# A minibinder for a gammaproteobacterial acyltransferase

Our target is an acyltransferase from Gammaproteobacteria, or possibly one domain of it. The site lies near the start of its chain, where loops flank a short strand.

Here is the target sequence: MRKFSYFGEGADFRLGAYAIETSRISLGKNVVIRPGTMLFASPQSDLSIQISIEENAMLGSGVHIYVSNHAFNDVTRPIIQQGHQDVKPVCIGKGAWIGANAIILPGVSIGENSVVGAGSVVTRSIPPRVVACGNPAKIVKRLDDEAC

And here is the starting minibinder, 68 residues long: DSKVLMRAIDEVAPDADITLMRTYDEKREGIAVVRYRLGGSLYRAEFVYNKKTKKVSVDIKLLRRAPQ

Predicted starting complex, target first:
């Protein structure tokens, strides 16, 4: 799919998925965008890659990824009149698993092989090889701790 | 099959910049609604994939003409 910045071998944008500004979105090898998942890149920056979903990352259905917020600090004007904050790119690391209906906020990076629990709201970057859950998401388990 | 729709989208508007792509998985059809910019103009394309015949149809409408 040439309309994305990158569309890796085995990647699939499944029916029921939604995307904005696809030329600023990179889908790595074997990345599947499932029904209800929404990828919100922005036309308001010249950054060529704003959402990167790296090789073998697994996203559940209904995941929402944002790269910018409305500006809201001017209390003298309606928020709709204040435009947007600067774009903050999002990266979903290799082999990470994002649970269904999770929300990934601007500027968040999810580390390699980390797990985000279903329905979580991720407000800050998650290191590699952990499980994070909740709203706001918190680390609840480290996956690279000693086995058994 | 989403790949058939993606290929059709690539072919109809090879140089277009997609501003919005919304897809639907219906019982007998796959649908892609695409908004794109081309030459400063804004277009809406509706692609319909028939799951039985495996054919794609497209309907394209101009939404806003480029300023001139």
């Amino acid at each position: 799919m040439r309309k994305f910045s990158y569309f890796g071998e085995g990647a699939d944008f499944r029916l029921g998925a939604y995307a904005i500004e696809t030329s600023r979105i990179s889908l790595g090898k074997n990345v599947v965008i499932r029904p209800g998942t929404m990828l919100f890149a922005s036309p308001q920056s010249d950054l060529s890659i704003q959402i990167s979903i790296e090789e073998n990352a697994m996203l559940g259905s209904g995941v929402h990824i944002y790269v910018s917020n409305h500006a809201f600090n001017d209390v003298t004007r309606p928020i709709i009149q204040q435009g947007h904050q600067d774009v903050k790119p999002v990266c979903i690391g290799k082999g990470a698993w994002i649970g269904a209906n999770a929300i990934i906020l601007p500027g968040v990076s999810i580390g390699e092989n980390s797990v985000v629990g279903a329905g979580s709201v991720v407000t800050r970057s998650i290191p590699p090889r952990v499980v994070a859950c909740g709203n706001p998401a918190k680390i609840v388990k480290r996956l690279d701790d000693e086995a058994c | 099959d989403s790949k058939v729709l993606m290929r059709a989208i690539d072919e109809v508007a090879p140089d277009a910049d997609i501003t919005l792509m919304r897809t639907y998985d219906e019982k007998r059809e796959g649908i892609a609604v695409v908004r794109y910019r081309l030459g400063g103009s804004l277009y809406r394309a509706e692609f319909v994939y028939n799951k039985k015949t495996k054919k794609v149809s497209v309907d394209i409408k101009l939404l806003r003409r480029a300023p001139q």

The binder's first strand pairs with the target backbone from Gly16 to Glu21, while its first helix lies against target Met1, Phe13 and their neighbours. Every structure and binding effect we discuss comes from computation, not measurement. Each mutant is made from the best design so far and compared with it.

1. We begin with M21Q. Binder Met21, on the first strand, nestles against target Met1, Phe4 and Phe13 and pairs its backbone with target Ala19. The swap is predicted to destabilize the complex greatly, so methionine stays. No reliable pose emerges; a polar amide probably suits this oily cluster poorly.

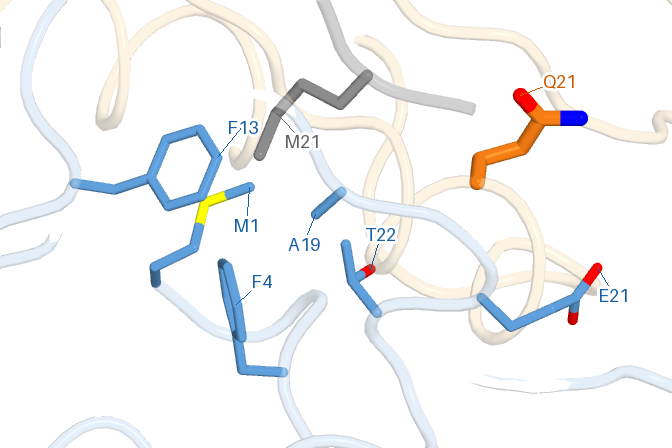
M21Q overlaid on the earlier pose, with the old side chain gray, the new one orange, and target residues including Met1, Phe4 and Phe13 blue. Here and below, any dashes link polar atoms that lie close in one sampled model; the text goes by what most predictions agree on, which may be fewer bonds.

2. On the helix, D10R replaces an aspartate that touches target Met1 and Arg2 and hydrogen-bonds to the Arg2 backbone. Strong destabilization is predicted, and we keep aspartate. The mutant's placement is uncertain, but arginine would presumably lose that bond and bring positive charge beside target Arg2 and Lys3.

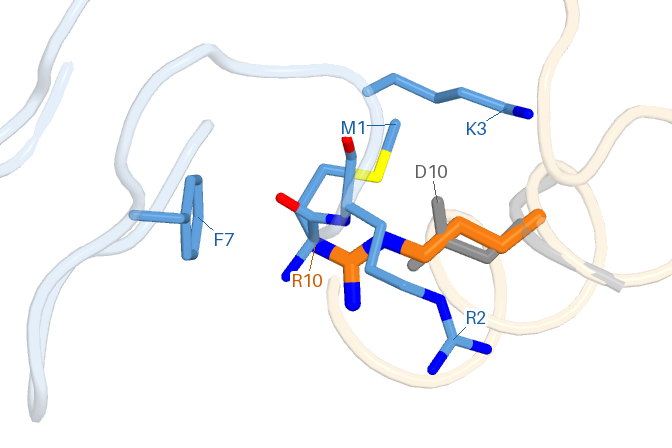
D10R overlaid on the earlier pose, near target Met1, Arg2 and Lys3.

3. M21W puts tryptophan where binder methionine meets target Met1, Phe4 and Phe13. This mutant is predicted to destabilize the complex severely and is dropped. It finds no convincing pose. Tryptophan is hydrophobic, but its rigid rings may be too bulky here.

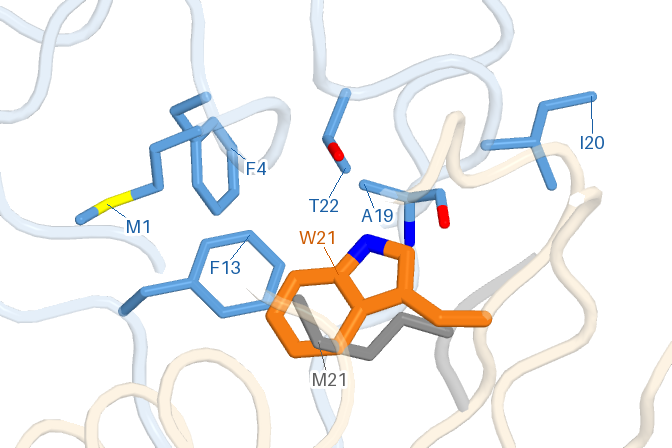
M21W with target Met1, Phe4 and Phe13.

4. A13L changes a binder loop alanine whose backbone hydrogen-bonds to target Lys3. The swap is predicted to stabilize the complex, and we carry it forward. Leucine makes the same bond and nothing new, so the contacts do not explain the gain.

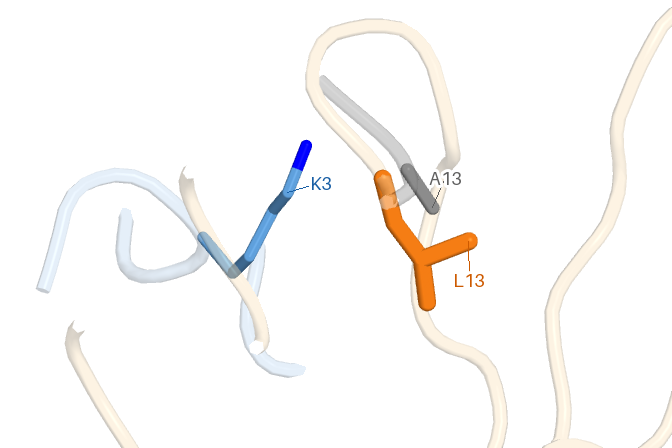
A13L beside target Lys3.

5. Now consider T19P. Binder Thr19 pairs backbone to backbone with target Glu21. The prediction is a far less stable complex, so threonine remains. There is no trustworthy pose, but proline lacks a backbone amide hydrogen and likely disrupts the strand pairing.

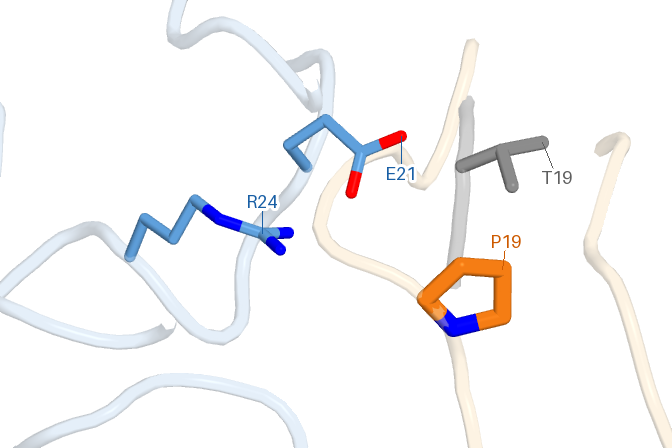
T19P overlaid on the earlier pose, near target Glu21 and Arg24.

6. On the binder's second strand, R37M replaces an arginine that forms a salt bridge with target Glu21. The swap is predicted to destabilize the complex sharply, and we discard it. Methionine makes no lasting target contact. Elsewhere, binder Ser2 trades its bond to target Asp12 for one to the Phe13 backbone, binder Asp10 loses a backbone bond to target Arg2, and binder Asp17 no longer sits near Glu21. The missing salt bridge is the likeliest cause.

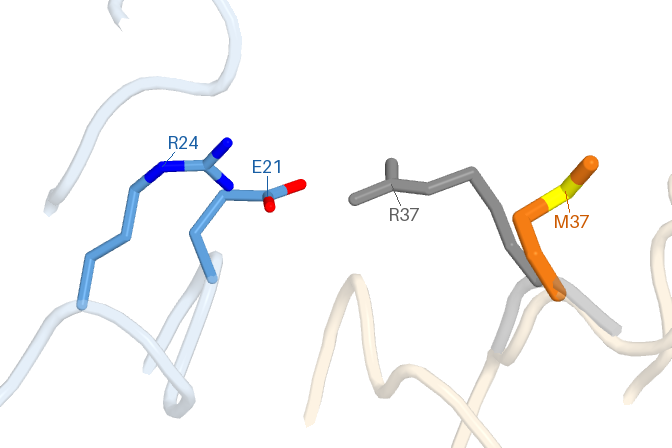
R37M with target Glu21 and Arg24.

7. D25A trims a binder aspartate that rests against target Leu15. Predicted stability is essentially unchanged, so the best design so far stands. Alanine still touches Leu15, and binder Met21 picks up contact with target Thr22. The carboxylate appears dispensable.

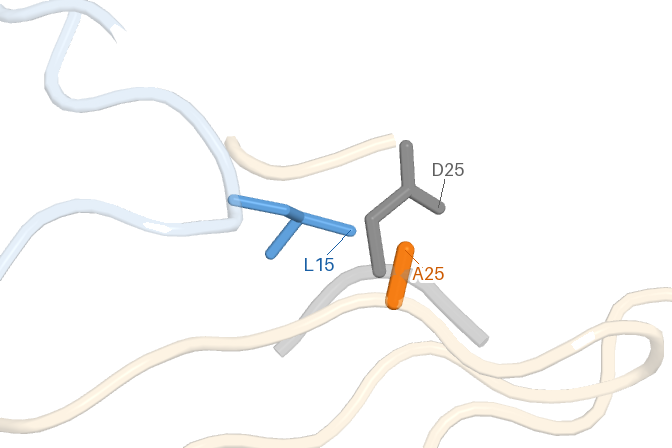
D25A beside target Leu15.

8. With M21I, isoleucine takes the place of the binder methionine among target Met1, Phe4 and Phe13. A large loss of stability is predicted, and methionine stays. The binder cannot be placed reliably. Taken with glutamine and tryptophan, this shorter, branched residue suggests that the cluster needs methionine's reach and flexibility as well as its hydrophobicity.

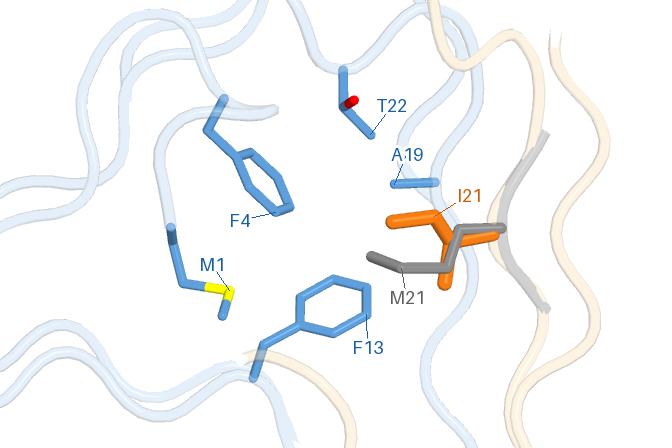
M21I with target Met1, Phe4 and Phe13.

9. Binder Ile18 lies against target Lys3, and I18N makes it an asparagine. This is predicted to destabilize the complex greatly, so we retain isoleucine. No dependable pose results; perhaps a small polar side chain cannot cover the lysine's hydrocarbon stem.

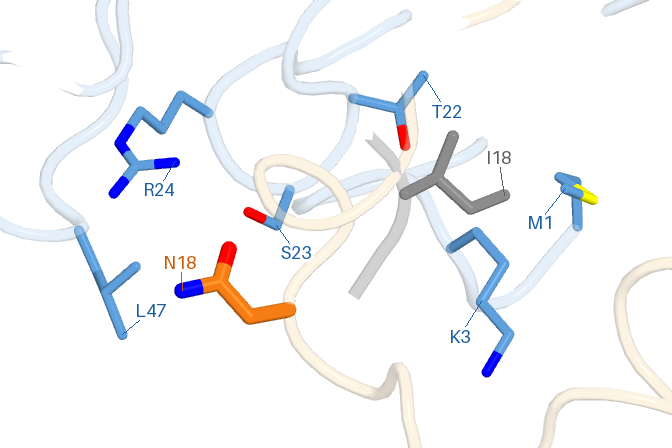
I18N overlaid on the earlier pose, near target Met1, Lys3, Thr22 and Ser23.

10. L20E introduces a charge where binder Leu20 touches target Tyr18. The mutant is predicted to stabilize the complex and becomes the best design so far. Glutamate still lies against Tyr18, now hydrogen-bonds to it, and also reaches target Ile20. Meanwhile binder Leu5 gains contact with target Leu15, and binder Thr23 loses its bond to the target Arg14 backbone. Adding a polar bond while preserving packing plausibly explains the benefit.

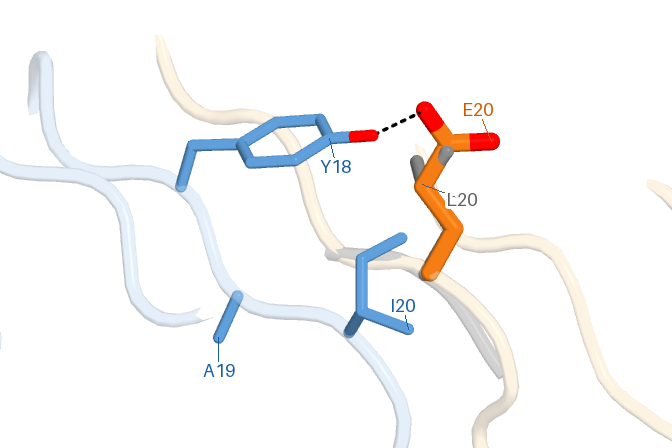
L20E with target Tyr18, Ala19 and Ile20.

11. Back on the helix, S2W replaces a serine that hydrogen-bonds to target Asp12 and touches Arg14 and Leu15. The modelled complex is heavily destabilized, and serine stays. With no clear pose to inspect, we can only infer that tryptophan crowds this loop and forfeits the hydroxyl's bond.

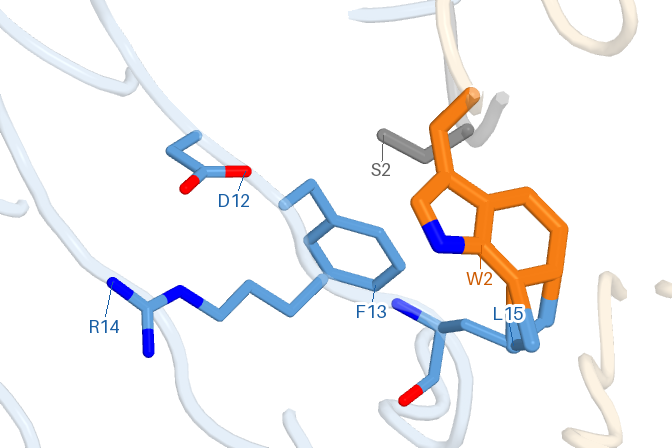
S2W with target Asp12, Phe13, Arg14 and Leu15.

12. T19A shortens the binder threonine whose backbone pairs with target Glu21. Here the prediction is stabilization, so alanine is carried forward. The pairing persists and no contact is added, leaving the gain unexplained. This position seems to act mainly through its backbone.

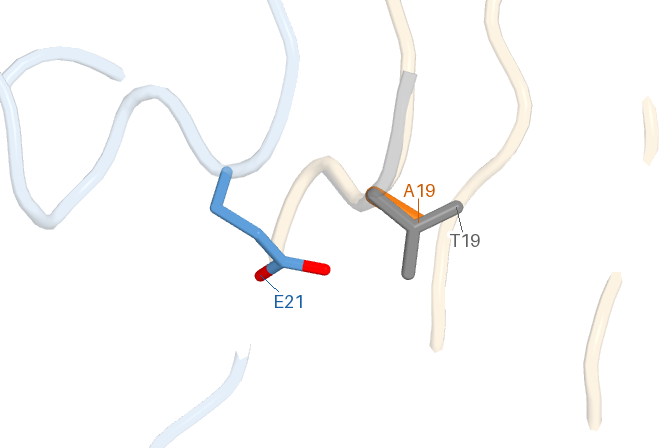
T19A beside target Glu21.

13. A19P swaps that alanine, still paired with target Glu21, for proline. It is predicted to destabilize the complex severely, and we keep alanine. Once again proline yields no credible pose, which supports the idea that it breaks the strand pairing.

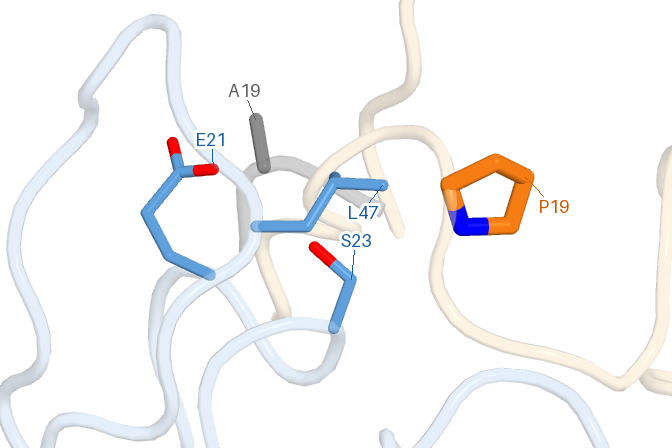
A19P overlaid on the earlier pose, near target Glu21, Ser23 and Leu47.

14. In the binder's loop, P14W replaces a proline whose backbone hydrogen-bonds to target Lys3. The swap is predicted to destabilize the complex and is set aside. Tryptophan keeps the bond, so the contacts offer no explanation; proline's rigidity may help shape the loop.

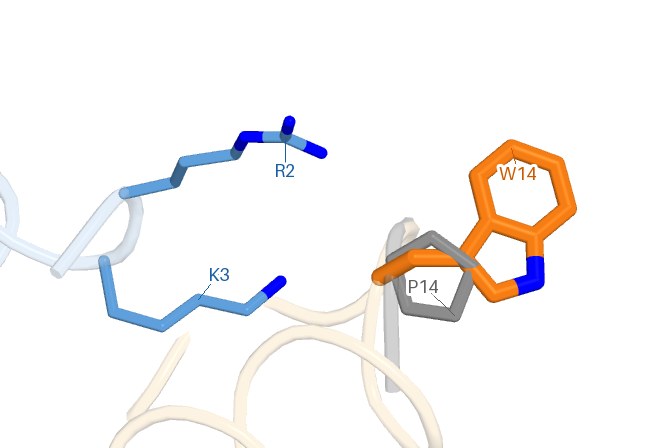
P14W with target Arg2 and Lys3.

15. D25Q places a longer, neutral side chain where binder Asp25 meets target Leu15. The complex is predicted to be about as stable as before, and aspartate remains. Glutamine touches Leu15 just as aspartate and alanine do, suggesting a tolerant position.

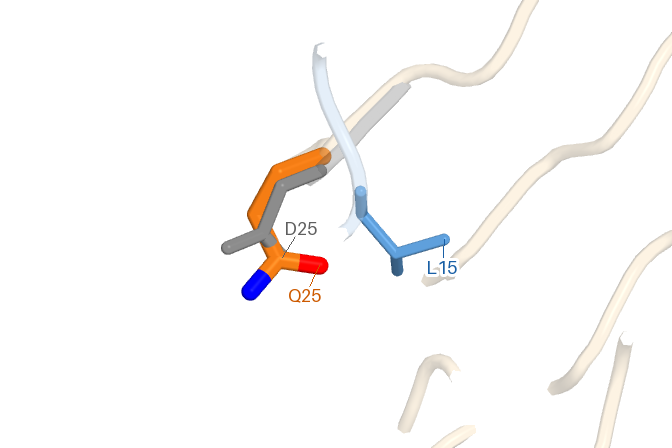
D25Q beside target Leu15.

16. T23S removes a methyl group from binder Thr23, which touches target Phe13 and Leu15 and bonds to the Gly16 and Ala17 backbone through both its hydroxyl and its own backbone. Strong destabilization is predicted, so threonine stays. Serine keeps those bonds and adds one to the target Arg14 backbone, but loses Phe13. Binder Leu5 also leaves target Leu15, and contacts rearrange around target Lys3, Thr22 and Ser23. The methyl probably supplies packing and steadies the strand.

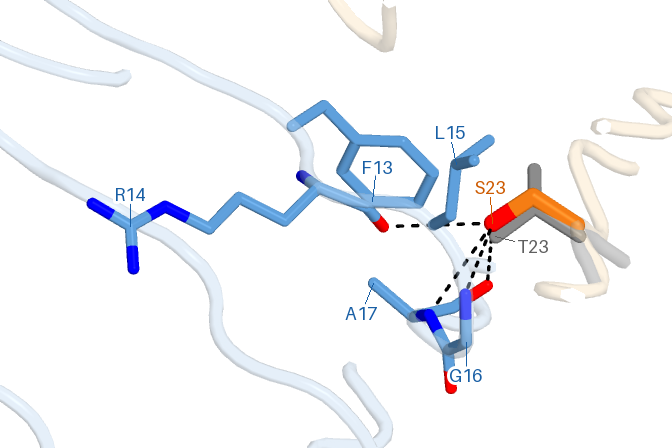
T23S with target Phe13, Arg14, Leu15, Gly16 and Ala17.

The best design overall is mutant 12, which combines A13L, L20E and T19A. It is predicted to form a far more stable complex than the starting design, with a confidently modelled interface.

Here is its sequence: DSKVLMRAIDEVLPDADIAEMRTYDEKREGIAVVRYRLGGSLYRAEFVYNKKTKKVSVDIKLLRRAPQ

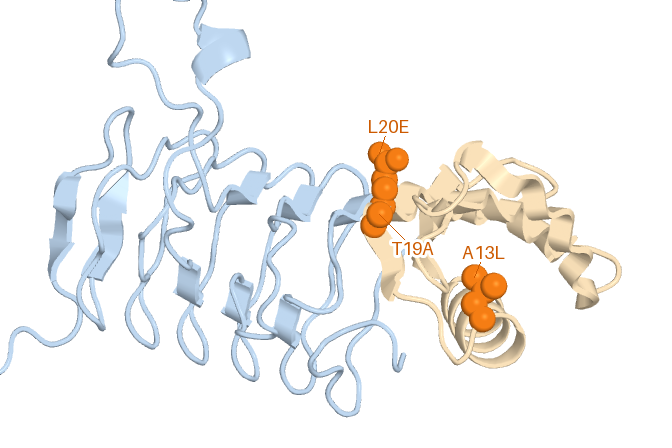
The whole final complex, with the target pale blue, the binder pale orange and the side chains changed by A13L, T19A and L20E as orange spheres.

So what does this target want? The predictions favor a binder strand that pairs with the target backbone from Gly16 to Glu21. Along that strand they favor hydrophobic isoleucine at 18 against target Lys3, glutamate at 20 to bond with target Tyr18, flexible methionine at 21 among target Met1, Phe4 and Phe13, and threonine at 23, with both hydroxyl and methyl.

Around the strand, they favor small, polar Ser2, acidic Asp10 and positive Arg37 on the binder, facing target Asp12, Arg2 and Glu21 respectively. Binder Leu13, Pro14 and Ala19 are preferred for reasons the contacts leave open, while position 25 accepts each residue tried. They argue against proline at binder position 19, a polar, bulky or branched replacement at 21, asparagine at 18, serine at 23, tryptophan at 2 or 14, and reversing the charge at 10 or removing it at 37.